One tyrosine stands out among the lysines on this face of the large ribosomal subunit protein uL24 from *Campylobacter jejuni*. It offers a broad aromatic surface where most of its neighbors offer positive charge, so a binder here must satisfy both. Every judgement of binding below comes from computed ratings of interfaces in predicted structures; nothing was measured.

Target, uL24: MAVKLKIKKGDSVKVITGDDKGKTGKVLAVYPKTLKVVVEGCKIAKKAIKPSEKNPNGGFINKEMPMDISNVAKVQE

Starting binder, a 76-residue minibinder: SEEELEYEIAEEIDEIADEYEDLPGLGNLLTEGMEIMFMGEAERAARIFERAARLAERRGYRELARRLRRIARRLR

A model of the two together, with the target as the first chain:
Amino acid sequence: MAVKLKIKKGDSVKVITGDDKGKTGKVLAVYPKTLKVVVEGCKIAKKAIKPSEKNPNGGFINKEMPMDISNVAKVQE
Amino acid sequence: SEEELEYEIAEEIDEIADEYEDLPGLGNLLTEGMEIMFMGEAERAARIFERAARLAERRGYRELARRLRRIARRLR
């Protein structure tokens, strides 16, 4: 049976496994078929930025990376 | 913007994964490409989507192959 997708953009979720276990955050995006979710404040990693007129040398920003939807659970209150 | 492009591509990739769920190997390539794209490695992601396009072409899905190559071009 496919994973039941009860998680929607805007929901509060708790990370139940991995490096961010125990953190809670708001769902910023969900991709039900590739089974990925982006959670505010979780899985922060450096993201490369292409050189541009504003940033001619490029660089890095800190951004939430997608994680497996199975690593989170909807917060029950 | 580059962030808007990535979210647009991720949505299309998820749709493709749904539409072609019975094509072996495609879902893994799509997921890998999406992850790499979000890390900011657009050239690597483009190459992965091109691999997905070649898979689709070998299986006779020429329209899908064109969609995936278009996605790869948008990343570059």

The tyrosine is the target's Y31, on a strand. Around it lie the target's K33 and T34 in a loop, K36, K47 and A48 on strands, and K63 and P66 near the far edge. In the starting model, helix 1 of the binder supplied acids: E3 paired with K63, E6 with K47, and D18 with K33. D14, also on helix 1, packed against Y31 and K33 and hydrogen-bonded to T34 and to the backbone of K33 and T34. Binder residues Y7 and A10 packed on A29 and Y31. From helix 2, F38 covered Y31 and P66, E35 paired with K36, M34 packed on K36, and M39 shared a backbone hydrogen bond with A48. This was the first working design.

### Mutant 1: Y7->L with E11->Y

After Y7->L and E11->Y, both on helix 1 of the binder, the predicted affinity for the target was lower. In the working design, Y7 packed on the target's A29, while E11 only grazed Y31. The mutant had no reliably placed pose, so its new contacts could not be read. Replacing an acid with a neutral side chain beside so many lysines may have hurt, but the two replacements were not separated. The working design stayed as it was.

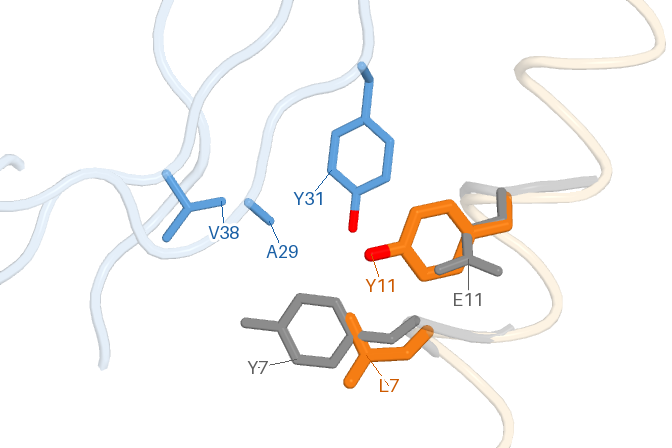
Y7->L and E11->Y laid onto the earlier design's pose, near target residues A29, Y31 and V38; old side chains are gray, new ones orange and target residues blue. In every panel, a dashed line is a polar contact in that particular model; the description keeps to bonds found in a majority of the models.

### Mutant 2: F38->Y

In the F38->Y mutant, the modelled bond with the target was weaker than in the working design. F38, on helix 2, had packed on the target's Y31 and P66. Tyrosine keeps the aromatic ring but adds a polar hydroxyl, which may have suited this greasy contact poorly. The prediction did not settle on a pose that could test the idea. F38 was kept.

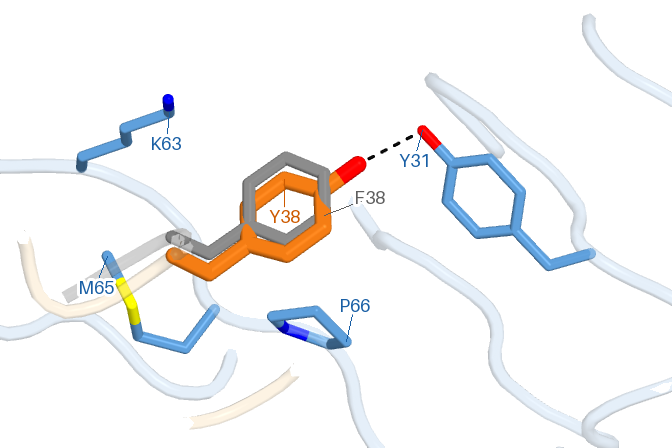
F38->Y on the binder, with target residues Y31, K63, M65 and P66.

### Mutant 3: D14->W with E35->I

The predicted binding outcome for D14->W with E35->I, set against the working design, was a large loss. D14 had packed on the target's Y31 and K33 and hydrogen-bonded around K33 and T34; E35 had formed a salt bridge with K36. Both replacements removed a negative charge facing lysine, a likely handicap, though the pair did not show which mattered more. No trustworthy arrangement emerged for the mutant, and neither change was carried forward.

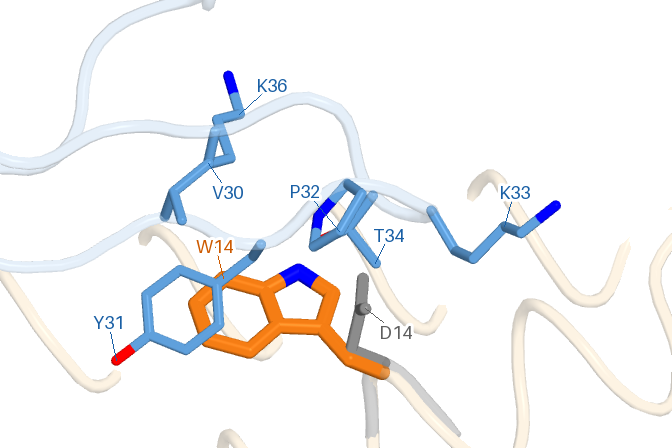
D14->W laid onto the earlier design's pose, with target residues V30, Y31, P32, K33, T34 and K36.

### Mutant 4: E11->D

After E11->D, the predicted affinity for the target was higher. The contacts did not explain why: E11 had touched the target's Y31 only lightly, and so did D11. The replacement kept the negative charge on a shorter side chain. It became part of the working design.

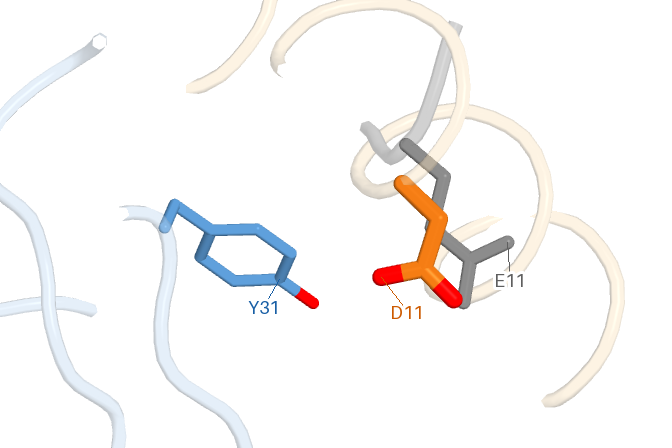
E11->D on helix 1 of the binder, beside target residue Y31.

### Mutant 5: E35->I

In the E35->I mutant, the modelled bond with the target was stronger than in the working design. This was surprising on contacts alone. E35 had packed on the target's K36 and formed a salt bridge with it, whereas I35 made only slight contact there; E3 also stopped packing on K63. The listed contacts therefore leave the gain unexplained. They do suggest that the charge pair with K36 was dispensable. I35 joined D11 in the working design.

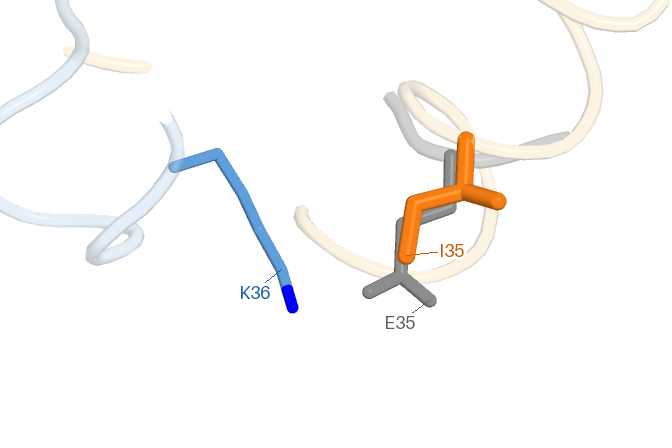
E35->I on helix 2 of the binder, beside target residue K36.

### Mutant 6: E21->V with F38->H

The predicted binding outcome for E21->V with F38->H, with the working design as the point of comparison, was a large loss. E21, in a binder loop, had packed on the target's K33 and formed a salt bridge with it; V21 had no lasting contact with the target. H38 still packed on Y31 and P66, as F38 had. The lost charge pair is a plausible contributor, but histidine is also more polar than phenylalanine, and the two effects were not isolated. Both original residues stayed.

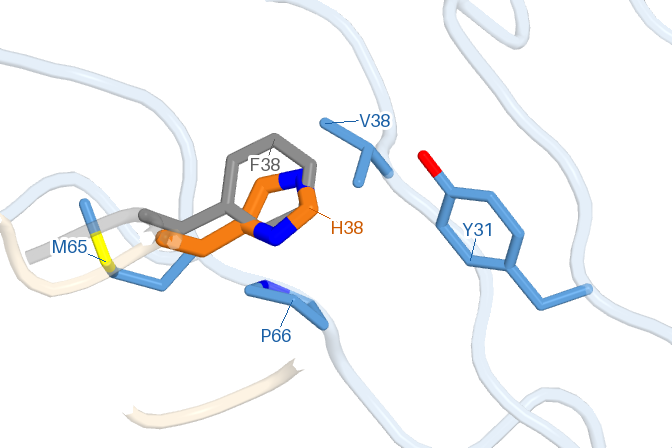
F38->H on the binder, with target residues Y31, V38, M65 and P66.

### Mutant 7: E3->A with T31->V

After E3->A and T31->V, the predicted affinity for the target was lower. Alanine could not replace E3's salt bridge with the target's K63, although the binder's E6 now reached that lysine. V31 packed on T34, where T31 had only brushed T34 and K36. Elsewhere, M34 lost its packing on Y31, and the backbone hydrogen bonds from M39 to A48 and from L75 to K50 disappeared. The new contacts probably did not repay those losses, whichever replacement caused them. The working design was unchanged.

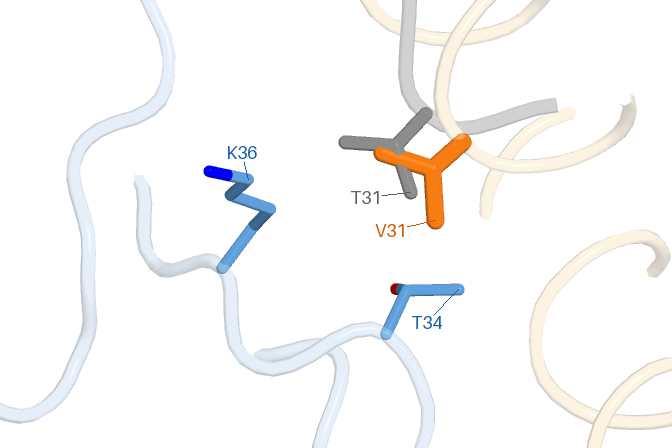
T31->V on helix 2 of the binder, with target residues T34 and K36.

### Mutant 8: T31->I

In the T31->I mutant, the modelled bond with the target was far weaker than in the working design. T31 had made only light contact with the target's T34 and K36, so little direct binding was at stake. Isoleucine is larger and wholly nonpolar, which may not suit this polar spot. Without a dependable pose, the cause remained open. T31 was retained.

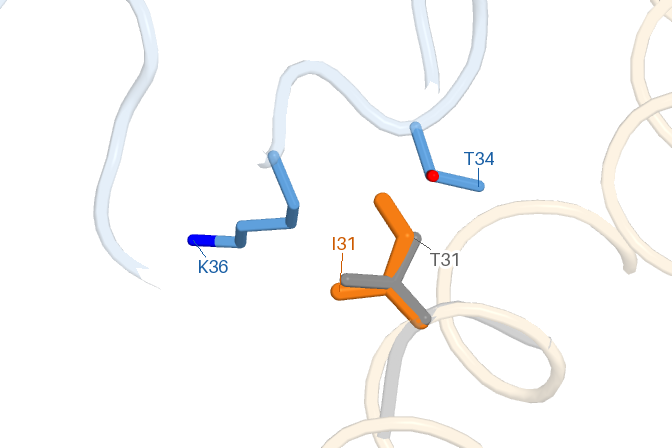
T31->I laid onto the earlier design's pose, with target residues T34 and K36.

### Mutant 9: Y7->E with M39->Y

The predicted binding outcome for Y7->E with M39->Y, measured against the working design, was a gain. On helix 1, Y7 gave up its packing on the target's A29, and E7 touched Y31 only lightly. On helix 2, Y39 packed on A45 and M65 while keeping the backbone hydrogen bond with A48 that M39 had made. The added aromatic packing probably helped, but the replacements came together, so neither can claim the gain alone. Both entered the working design.

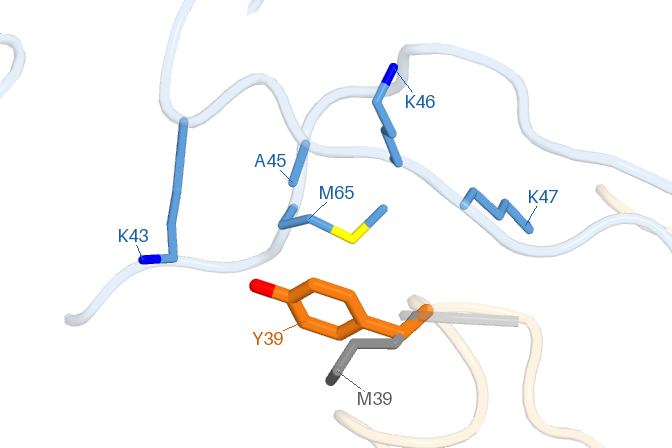
M39->Y on the binder, with target residues K43, A45, K46, K47 and M65.

### Mutant 10: D14->W

After D14->W, now made alone, the predicted affinity for the target was much lower. D14 had still been packing on the target's Y31 and K33 and hydrogen-bonding around K33 and T34. Tryptophan is aromatic, but it is also bulky and has no negative charge to offer K33, which probably counted against it. The mutant's placement was too uncertain to show new contacts. D14 remained.

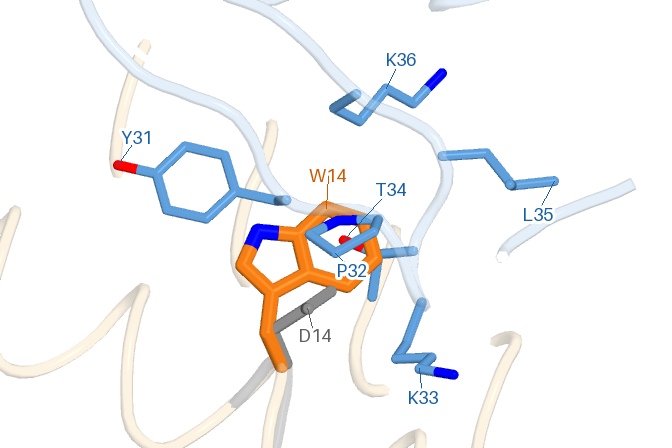
D14->W laid onto the earlier design's pose, with target residues Y31, P32, K33, T34, L35 and K36.

### Mutant 11: D14->E with L55->D

In the mutant carrying D14->E and L55->D, the modelled bond with the target was about as strong as in the working design. E14 reproduced every listed contact of D14: the packing on the target's Y31 and K33 and the hydrogen bonds around K33 and T34. L55, on helix 3, had no lasting target contact, and neither did D55. M34 gained packing on T34. Retaining the acid probably preserved the local interactions. Neither replacement was carried forward.

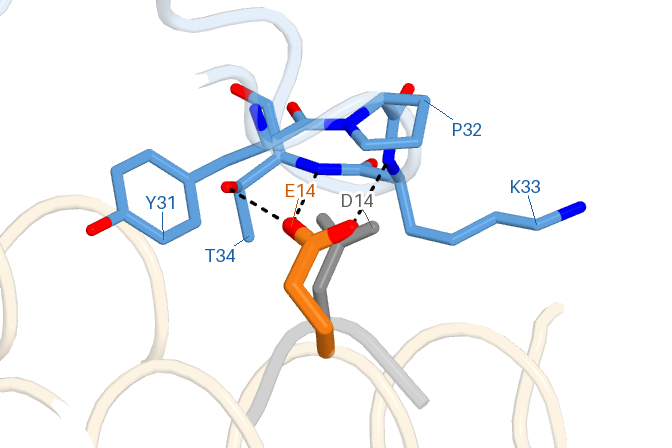
D14->E on helix 1 of the binder, with target residues Y31, P32, K33 and T34.

### Mutant 12: D14->L

The predicted binding outcome for D14->L, relative to the working design, was a large loss. Leucine is nonpolar, so its side chain could neither hydrogen-bond to the target's T34 and the K33 and T34 backbone nor offer charge to K33. That probably outweighed any packing it might have made against Y31, though no firm pose was available to check. The working design kept D14.

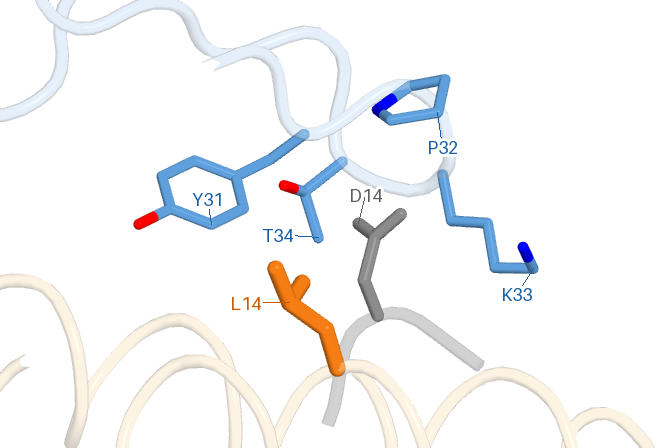
D14->L on the binder, with target residues Y31, P32, K33 and T34.

### Mutant 13: E6->L with F38->Y

After E6->L and F38->Y, the predicted affinity for the target was much lower. E6 had formed a salt bridge with the target's K47, which leucine cannot do. F38 had packed on Y31 and P66, and tyrosine brought a polar group to that surface. Either change may have contributed; the mutant's uncertain pose did not divide the blame. Both were set aside.

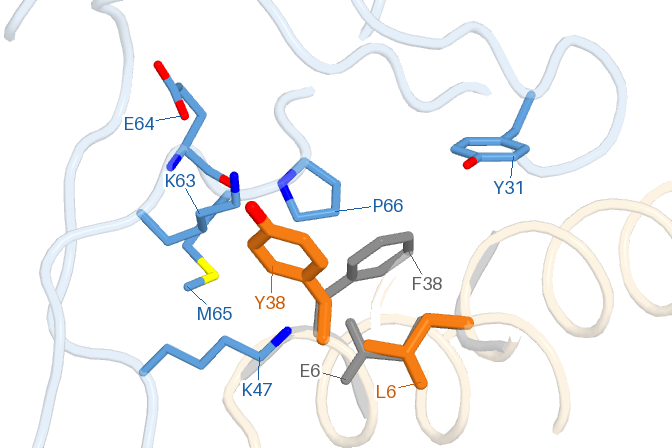
E6->L and F38->Y laid onto the earlier design's pose, with target residues Y31, K47, K63, E64, M65 and P66.

### Mutant 14: D14->N with A42->E

In the mutant with D14->N and A42->E, the modelled bond with the target was far weaker than in the working design. Asparagine is close to aspartate in size and can hydrogen-bond, but it lacks the negative charge D14 presented near the target's K33. That loss is a likely factor. A42, on helix 3, had only skimmed K50, and its change to glutamate was not tested separately. No clear pose resolved the matter, and the working design stood.

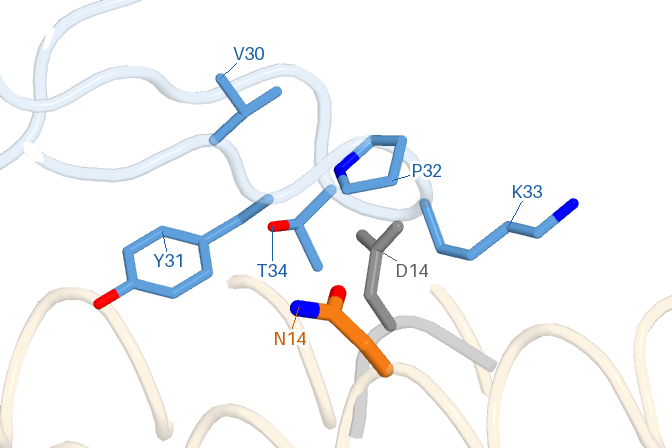
D14->N on the binder, with target residues V30, Y31, P32, K33 and T34.

### Mutant 15: D14->W with T31->Q

The predicted binding outcome for D14->W with T31->Q, judged against the working design, was a large loss. Tryptophan again removed the acid that had contacted the target's Y31, K33 and T34, the likeliest source of trouble. T31 had made only faint contact with T34 and K36, so the effect of the longer, polar Q31 could not be told apart. The pose was unreliable, and neither replacement was kept.

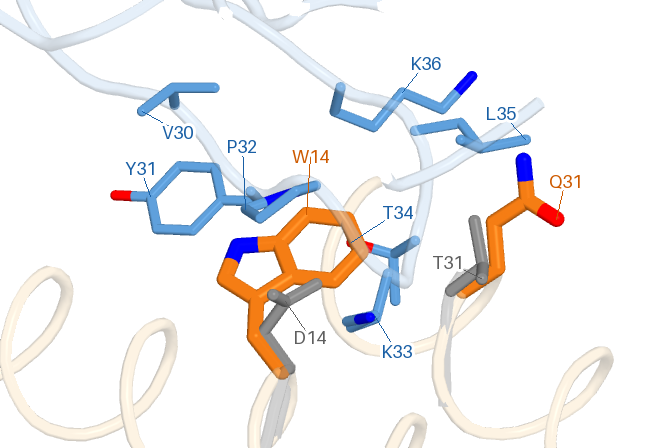
D14->W and T31->Q laid onto the earlier design's pose, with target residues V30, Y31, P32, K33, T34, L35 and K36.

### Mutant 16: D14->S

After D14->S, the predicted affinity for the target was much lower. Serine is small and can hydrogen-bond, but it carries no charge for the target's K33 and offers less surface to Y31 than aspartate did. Those shortfalls probably mattered, although the prediction gave no secure pose to confirm it. D14 stayed in place.

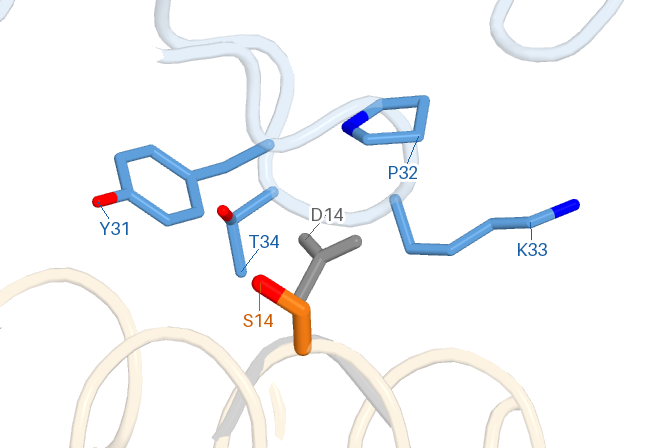
D14->S laid onto the earlier design's pose, with target residues Y31, P32, K33 and T34.

### The final design

The best design overall was the one reached with Y7->E and M39->Y, which also carried E11->D and E35->I. Its predicted binding was far better than that of the starting design, and its modelled interface was confident.

Final binder: SEEELEEEIADEIDEIADEYEDLPGLGNLLTEGMIIMFYGEAERAARIFERAARLAERRGYRELARRLRRIARRLR

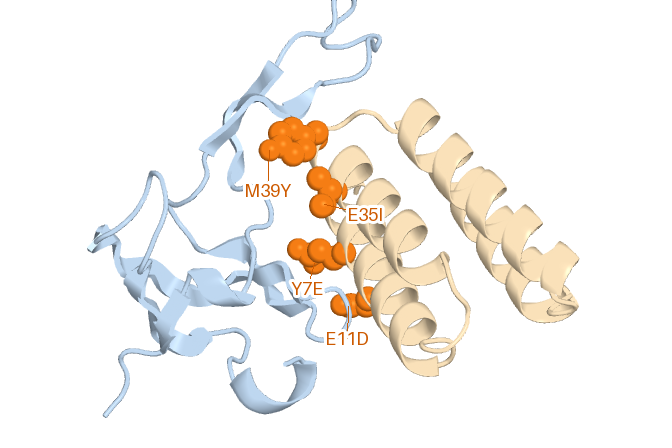
The whole final complex, with the target pale blue, the binder pale orange and the side chains that differ from the start shown as orange spheres.

### What this target wants from a binder

The predictions favor an acidic helix 1 facing the target's lysines. Position 14 is the clearest case: it needs an acid beside Y31, K33 and T34. Glutamate held its contacts there, while tryptophan, leucine and serine each failed badly on their own; asparagine also did poorly, though with a second change. E3, E6 and D18 pair with K63, K47 and K33 in the final model. Replacing E3 or E6 accompanied losses, but only in combination with other changes, and D18 was never tested.

Helix 2 calls for a different chemistry. Phenylalanine is favored at position 38, against Y31 and P66: tyrosine alone was worse, and histidine fared badly in a pair. Tyrosine at 39 looks promising against A45 and M65, although it arrived together with Y7->E. Isoleucine at 35 was favored over glutamate, so not every lysine needs an acid opposite it. Threonine is best left at 31, where isoleucine alone was far worse. Above all, the predictions advise against giving up the negative charge at position 14, even for a side chain that can pack or hydrogen-bond.